Researcher: The target is PhoU, a phosphate transport accessory protein from Bacillota: MLRSNFEKDLNKLHVDLDKMCHLVILSIENCIAAFKSGDRDLCRDILAGDKVINDMERTIEARCLSLILKQQPIASDLRNVSTALKVVTDLERIGDQGADIAEILLETDVKSPYKMVEHIPNMAVLARDMVKGAIEAFHEHDLKKTKEIKKMEDKMDGLFEEVKVELVQIVKEAADNIDIVINFLMIAKYFERIGDHAVNICEWVEFNQTGTVDNYRLI

The starting design is an 86-residue minibinder: SNGGGGSEDDKEKLKEYIKLLENLMKKVEIIIKNATKKVNDLEEIKKKGEFTEDQEEELFQNKVLLYFALMLYDHVLRLYKKALAQ

The two are predicted to dock like this:
């Protein structure tokens, strides 16, 4: 009876996690679309979506704590619930970065921002793919996938360097471009940070499975 | 008349939440103490030699459990301090 109730509550946790993951991916996809289109309504959808993601973090946190408090979880349950708490923190941070991007886009008076900096959409797509892969690795405990995602960090670094080169050229063409260059640099940095959070999720998955992460602890 | 009705419910919910966090910290403290004892006992056996593969796995699992229990305790403690500050 008590173990059956625990498993029902654990299933609810998994449902909430799946929904949060979907919303986080949707936020990134909407950031990509908003950057390409300049659609201000899409930016507002991203901001509204971030409020839902933040609420889901709190709900999942409460469910995790309730699972530990109300039951006598076995060691693997404590380990998995604690890992879920850490992963949810990184997912919420990704939502925050998407909201930050949307806010900058709303402040940016450029009709087609993507035409000025071609490598920012490439960073955004890579960030989305890294987050999708990290989520997949989390659900499946896939240590091969975590290593693949962590290697993608090098590609993100390369793309960010390309963006910096493009931005320098834009400023050299006209000094009055500096305000928009600052905004694009911040957007690029936020996509790079989204990739960092995907790597953090992979490291939590690795630590959950092995007790180690590339000779370093995640704390 | 009673514009504080929602505020009184919020204060009661906060008190219940604080009590929940206190109980959770006590439960996690027990988990930490038990895992610590198990790790210490297994480390002493390992020093004497003839440590089996099963004992090595048990030592590893208790170290991982201890690490996650400490992370959970730290997380709950931060929530507790935040709730007390409200």
């Amino acid at each position: 009876m008590l173990r059956s109730n625990f498993e029902k509550d654990l299933n609810k946790l998994h449902v909430d996690l799946d929904k949060m993951c979907h919303l986080v991916i949707l936020s990134i996809e909407n950031c990509i679309a908003a950057f390409k289109s300049g659609d201000r309504d899409l930016c507002r959808d991203i901001l509204a979506g971030d409020k839902v993601i933040n609420d889901m973090e709190r709900t999942i946190e409460a469910r995790c704590l309730s699972l530990i408090l109300k039951q006598q979880p076995i060691a693997s349950d404590l380990r998995n619930v604690s890992t879920a708490l850490k992963v949810v923190t990184d997912l919420e941070r990704i939502g925050d970065q998407g909201a930050d991007i949307a806010e900058i886009l709303l402040e940016t008076d450029v009709k087609s921002p993507y035409k000025m900096v071609e490598h920012i959409p490439n960073m955004a797509v890579l960030a989305r793919d890294m987050v999708k892969g990290a989520i997949e690795a989390f659900h499946e405990h896939d240590l091969k996938k975590t290593k693949e995602i962590k290697k993608m960090e090098d590609k993100m670094d390369g793309l960010f360097e390309e963006v910096k080169v493009e931005l320098v050229q834009i400023v050299k063409e006209a000094a009055d471009n500096i305000d928009i260059v600052i905004n694009f640099l911040m957007i690029a940095k936020y996509f790079e940070r989204i990739g960092d959070h995907a790597v953090n999720i992979c490291e939590w998955v690795e630590f959950n499975q092995t007790g180690t992460v590339d000779n370093y602890r995640l704390i | 008349s009673n514009g504080g009705g929602g505020s009184e419910d919020d204060k009661e919910k906060l008190k219940e939440y604080i009590k929940l966090l206190e109980n959770l910290m006590k439960k996690v403290e027990i988990i930490i103490k038990n895992a610590t004892k198990k790790v210490n006992d297994l480390e002493e056996i390992k020093k004497k030699g003839e440590f089996t593969e099963d004992q090595e796995e048990e030592l590893f699992q208790n170290k991982v459990l201890l690490y996650f229990a400490l992370m959970l305790y730290d997380h709950v403690l931060r929530l507790y301090k935040k709730a007390l500050a409200q």

How does it sit?

Modeller: The structures and binding effects here all come from computation, not measurement. The binder's first helix lays Leu20, Leu24 and Lys27 against a hydrophobic patch formed by target Leu65, Ile68 and Leu69. Its second helix spans target Glu61, Arg79, Ser82, Trp204 and Phe207. This design is our parent sequence until a mutant beats it.

Researcher: What does valine 64 to glutamate do?

Modeller: Val64, on the second helix, rests against target Arg79. Predicted binding is weaker, with no reliable pose. Although glutamate could pair with arginine, partly burying its charge may cost more.

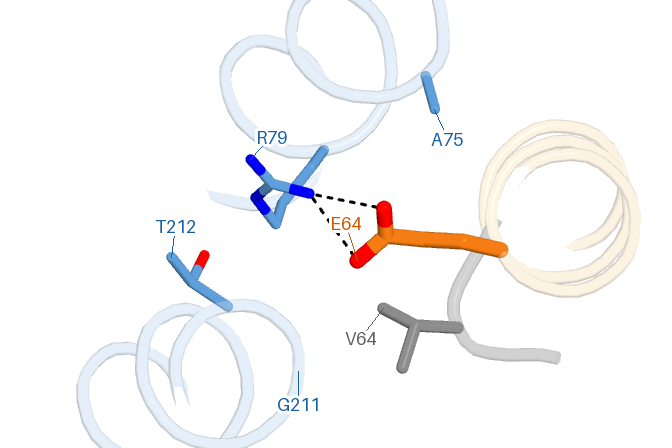
Valine 64 to glutamate near target Arg79 and Gly211, with the old side chain gray, the new one orange and target residues blue. In every panel, a dashed line is a polar contact in that particular model; the text counts only contacts that most of the models share.

Researcher: Lysine 27 to glutamine, with phenylalanine 68 to methionine?

Modeller: Lys27 hydrogen-bonds to the backbone of target Ile68, Leu69 and Gln71. Phe68, on the second helix, contacts target Arg79, Ser82, Phe207 and Asn208. This mutant comes out far behind in the prediction. Its placement is uncertain, and neither mutation can be blamed alone.

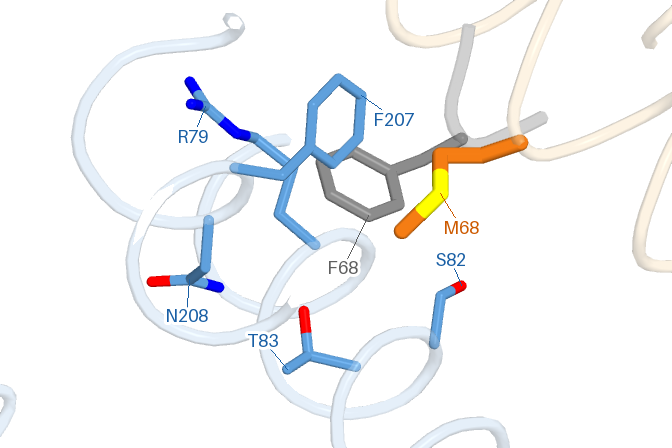
Phenylalanine 68 to methionine, with target Arg79, Ser82 and Phe207.

Researcher: Asparagine 23 to leucine?

Modeller: Asn23, on the first helix, grazes target Leu69. Predicted binding is about the same. Leucine also just grazes it, probably burying too little surface to matter.

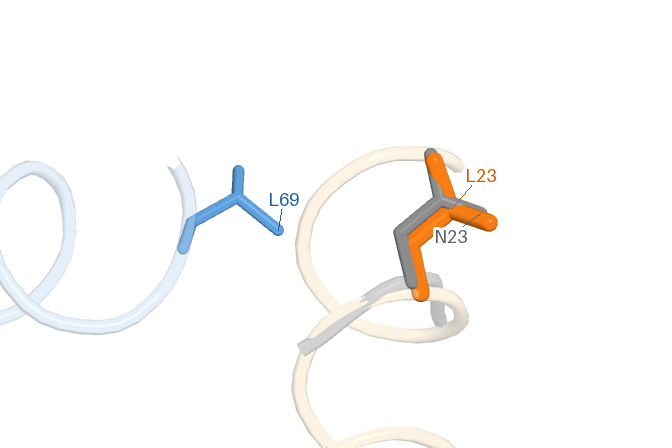
Asparagine 23 to leucine beside target Leu69.

Researcher: And tyrosine 67 to phenylalanine?

Modeller: Tyr67, on the second helix, lies against target Phe207 and Ile219. The prediction hardly moves. Phenylalanine meets target Phe207 and Leu218, suggesting that the hydroxyl is dispensable.

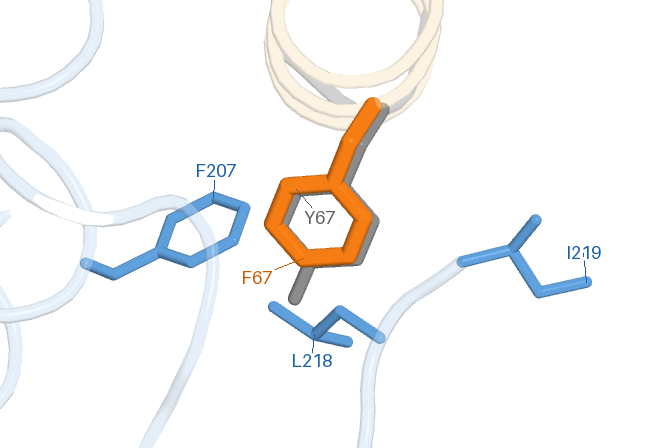
Tyrosine 67 to phenylalanine, with target Phe207, Leu218 and Ile219.

Researcher: What about phenylalanine 68 to aspartate?

Modeller: The ring sits among target Arg79, Ser82, Phe207 and Asn208. Predicted binding is much weaker, and no dependable pose emerges. A short, charged side chain probably leaves that space unfilled and is costly to strip of water.

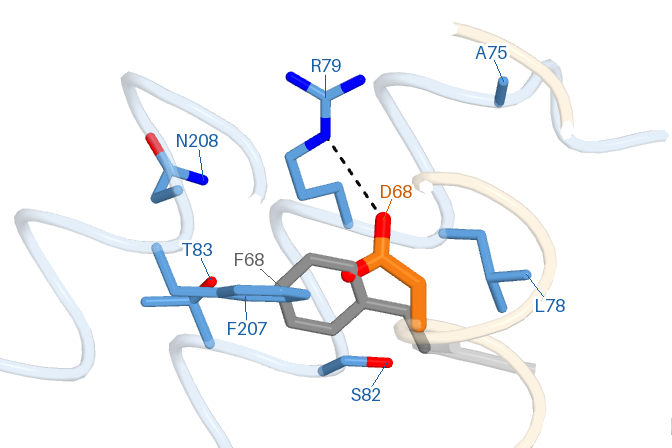
Phenylalanine 68 to aspartate among target Arg79, Ser82 and Phe207.

Researcher: Phenylalanine 68 to tyrosine?

Modeller: Starting from those same contacts, this mutant comes out behind in the prediction. Tyrosine touches target Leu78, Arg79 and Phe207, with a backbone hydrogen bond to Ser82. Binder Ile31 loses target Leu78, and binder Phe60 loses target Thr210 and Gly211. Despite gains elsewhere, accommodating the hydroxyl may shift the binder unfavorably.

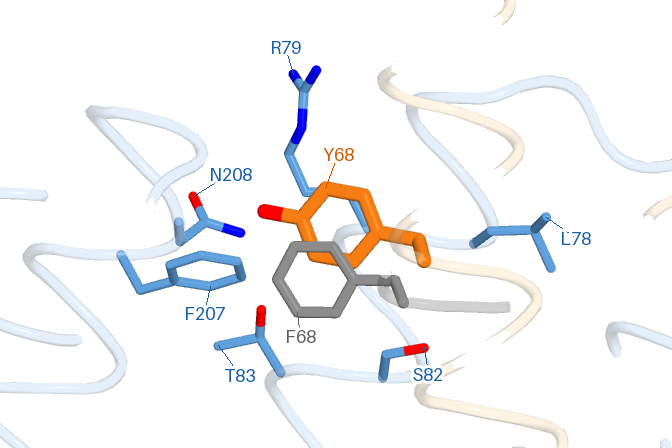
Phenylalanine 68 to tyrosine, with target Leu78, Arg79, Ser82 and Phe207.

Researcher: Leucine 72 to methionine?

Modeller: Leu72, on the second helix, touches target Ile68. Predicted binding is essentially unchanged. Methionine reaches target Leu78, Ser82 and Leu85 instead, while binder Leu65 loses target Leu78, so gains and losses may cancel.

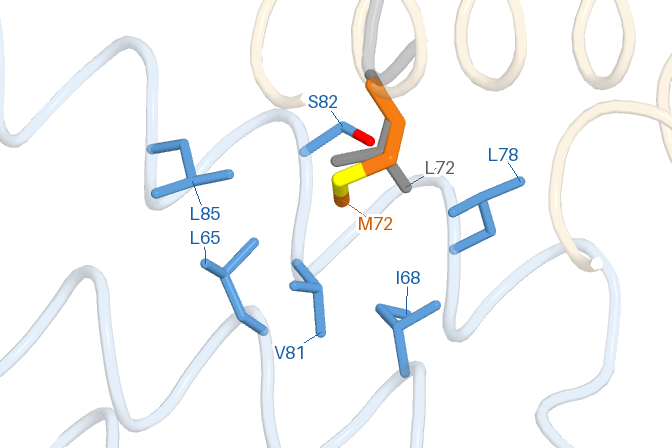
Leucine 72 to methionine among target Ile68, Leu78, Ser82 and Leu85.

Researcher: How does valine 76 to tryptophan fare?

Modeller: Val76, on the second helix, only brushes target Leu65. The mutant falls far behind in the prediction. There is no trustworthy pose to inspect, but the bulky indole may not fit.

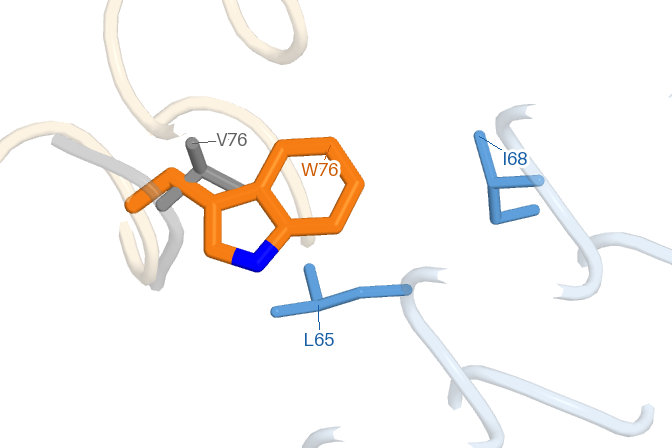
Valine 76 to tryptophan near target Leu65 and Ile68.

Researcher: Isoleucine 31 to leucine, plus valine 76 to leucine?

Modeller: Ile31, on the first helix, contacts target Leu78, and Val76 skims target Leu65. Predicted binding is weaker, with the pose unresolved. Both mutations stay hydrophobic, so shape at either site may be responsible.

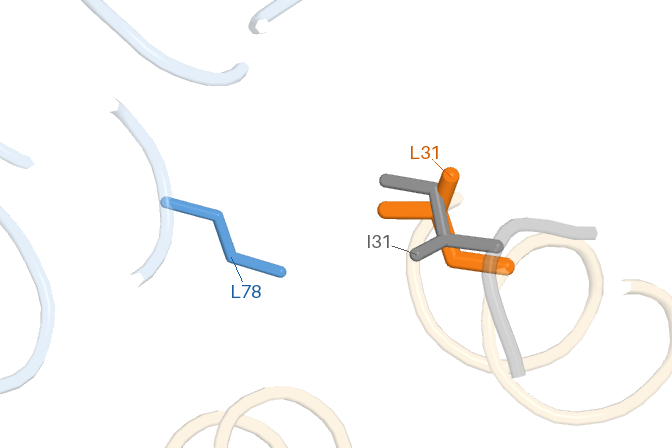
Isoleucine 31 to leucine beside target Leu78.

Researcher: Isoleucine 31 to valine, with tyrosine 67 to phenylalanine?

Modeller: Ile31 meets target Leu78, and Tyr67 meets target Phe207 and Ile219. The mutant comes out level in the prediction. Val31 grazes target Pro73, and Phe67 moves to target Val213. Binder Leu72 picks up target Leu78, perhaps compensating.

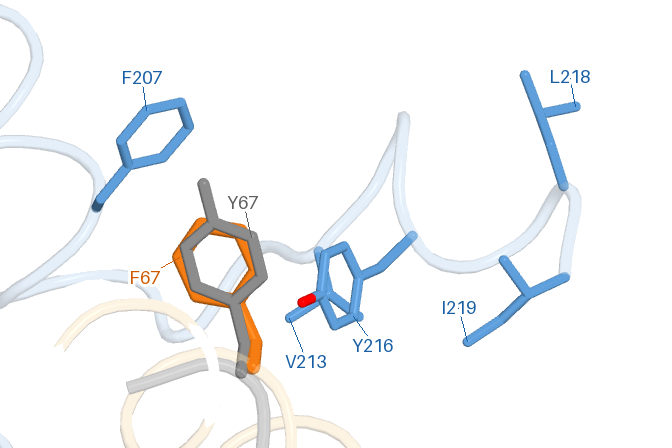
Tyrosine 67 to phenylalanine, with target Phe207, Val213 and Ile219.

Researcher: Leucine 24 to valine?

Modeller: Leu24 sits on target Leu65, Ile68 and Leu69. Predicted binding is stronger, and this becomes the parent sequence. Valine keeps those partners. Binder Met71 gains target Ser82 and binder His75 gains target Leu85, though some contacts go, including binder Gln61's hydrogen bond to target Arg79. The smaller side chain may let the helices settle differently.

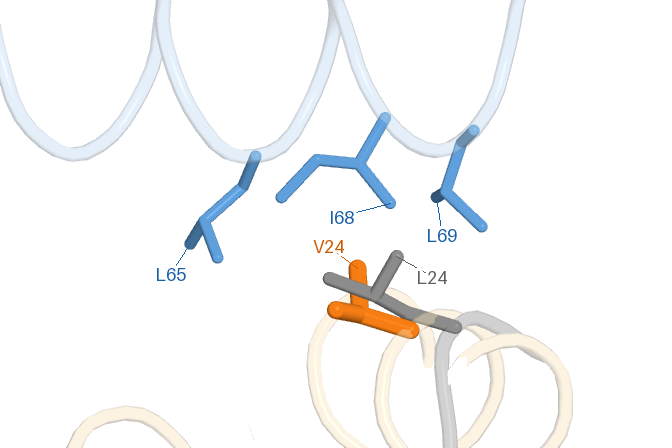
Leucine 24 to valine against target Leu65, Ile68 and Leu69.

Researcher: What about alanine 35 to tyrosine?

Modeller: Ala35, on the first helix, has no consistent target contact. The mutant comes out ahead in the prediction and is carried forward. Tyrosine lightly touches target Ala75 and Leu78, while binder Ile31, Leu65 and Phe68 gain target Pro73, Arg79 and Leu78, respectively. The benefit may therefore be partly indirect.

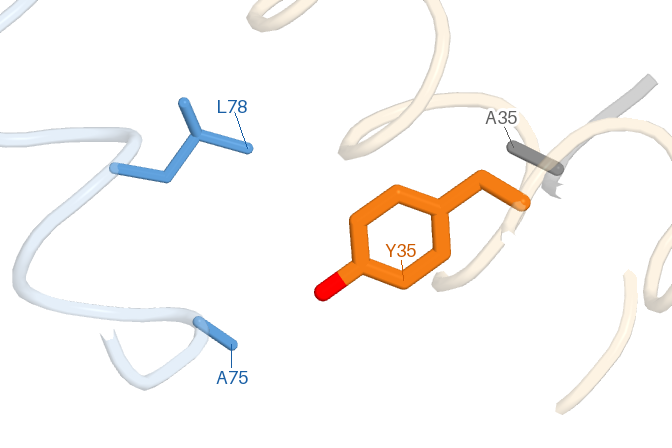
Alanine 35 to tyrosine near target Ala75 and Leu78.

Researcher: Leucine 20 to phenylalanine, with asparagine 23 to arginine?

Modeller: Leu20 rests on target Leu69, which Asn23 scarcely reaches. Predicted binding is stronger, so both mutations join the parent sequence. Phe20 spreads across target Leu65, Ser66 and Leu69, and Arg23 lies against Leu69. Fuller coverage of this patch probably helps, though the credit cannot be divided.

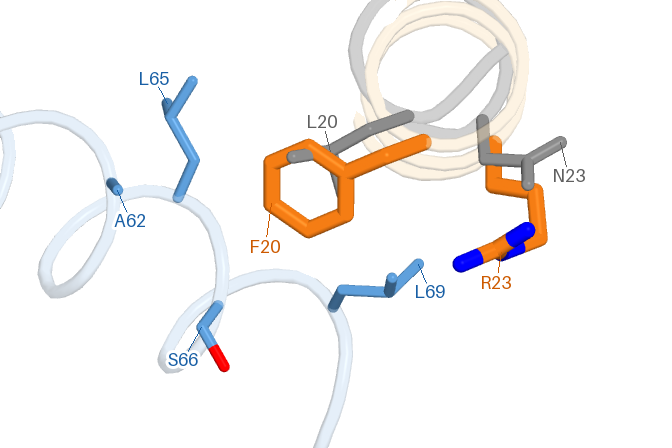
Leucine 20 to phenylalanine and asparagine 23 to arginine, with target Leu65, Ser66 and Leu69.

Researcher: Tyrosine 67 to phenylalanine, together with phenylalanine 68 to methionine?

Modeller: Tyr67 contacts target Phe207 and Ile219, and Phe68 contacts target Arg79, Ser82 and Phe207. Predicted binding holds steady, and the parent sequence stays. Phe67 keeps the same partners, while Met68 touches target Arg79, Phe207 and Asn208, apparently an adequate hydrophobic substitute. That casts suspicion on glutamine 27 in the earlier pair, although the surrounding sequence differs.

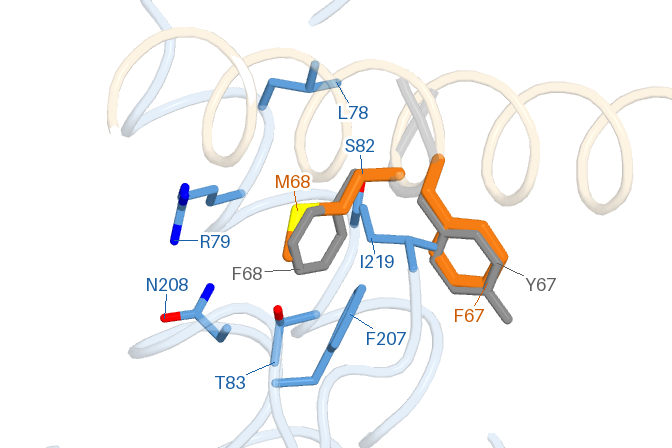
Tyrosine 67 to phenylalanine and phenylalanine 68 to methionine, with target Arg79, Phe207 and Ile219.

Researcher: Lysine 27 to tyrosine?

Modeller: Lys27 now lies along target Ile68 and Leu69 and hydrogen-bonds to the backbone of Gln71. This one comes out behind in the prediction. Tyrosine keeps the packing but loses the bond, suggesting that lysine's amine matters where the target helix ends.

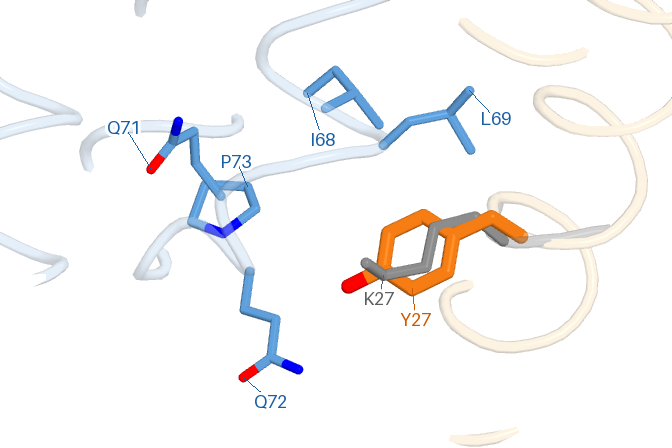
Lysine 27 to tyrosine beside target Ile68, Leu69 and Gln71.

Researcher: Phenylalanine 20 to valine, plus isoleucine 31 to methionine?

Modeller: Phe20 covers target Leu65, Ser66 and Leu69, and Ile31 touches target Pro73. Predicted binding is weaker. Val20 merely brushes target Leu69, whereas Met31 reaches target Pro73 and Leu78. Losing the ring is the likelier cause, but it is not isolated.

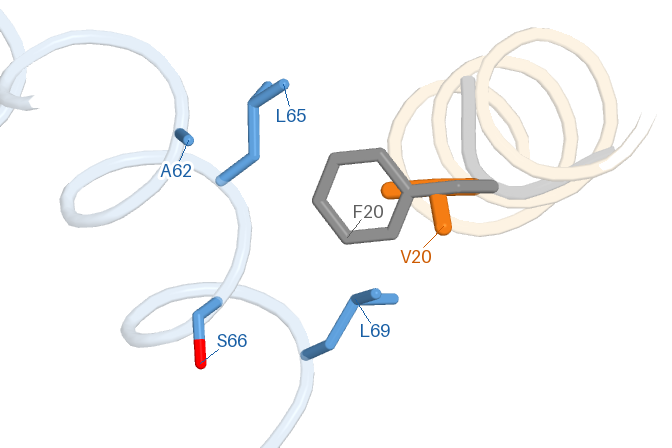
Phenylalanine 20 to valine, with target Leu65, Ser66 and Leu69.

Researcher: Arginine 23 to glutamate?

Modeller: Arg23 leans on target Leu69. The prediction is about even, so arginine stays. Glutamate makes the same contact, implying that charge matters little here.

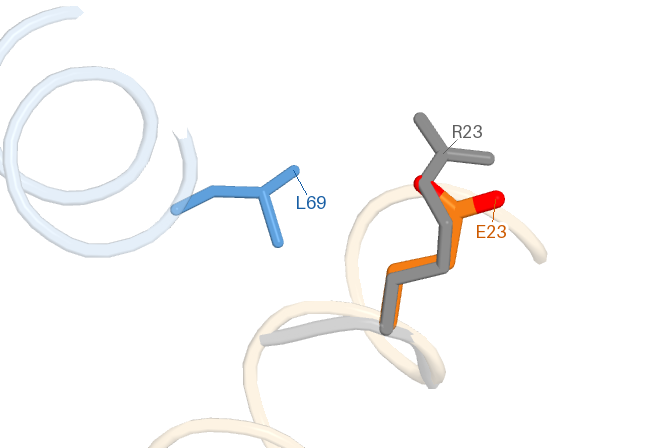
Arginine 23 to glutamate beside target Leu69.

Researcher: Which design is best overall?

Modeller: The one carrying Phe20, Arg23, Val24 and Tyr35: SNGGGGSEDDKEKLKEYIKFLERVMKKVEIIIKNYTKKVNDLEEIKKKGEFTEDQEEELFQNKVLLYFALMLYDHVLRLYKKALAQ

Its predicted binding is much stronger than the starting design's, and its interface is modelled with confidence.

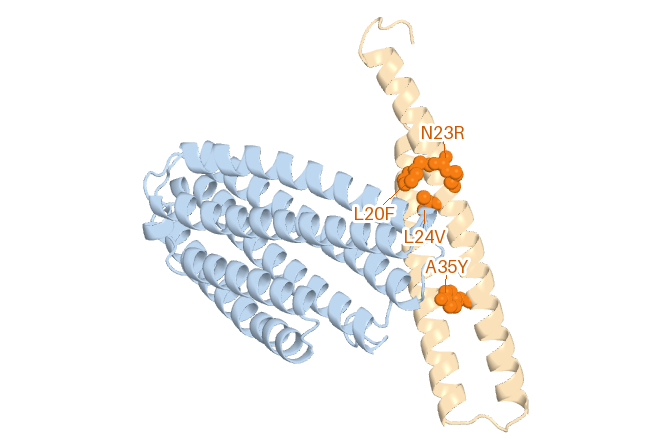
The final complex, with the target pale blue, the binder pale orange and side chains that differ from the start as orange spheres.

Researcher: So what does this target want from a binder?

Modeller: On the first helix, the predictions favor covering target Leu65 and Leu69 with a compact valine at 24 and probably a large ring at 20. They also favor lysine at 27 for its bond to the target backbone, and tyrosine at 35 beside target Leu78. Position 23 accepts either charge.

On the second helix, they favor a ring at 67 and phenylalanine at 68, both against target Phe207. Methionine can serve at 72 and, in at least one setting, at 68. Binder Met71 and His75 contact target Trp204 and Glu61, respectively, but no mutant tests them.

The predictions argue against glutamate at 64, aspartate or tyrosine at 68, tyrosine at 27 and tryptophan at 76. Even beside target Arg79, they prefer hydrophobic packing to an opposite charge.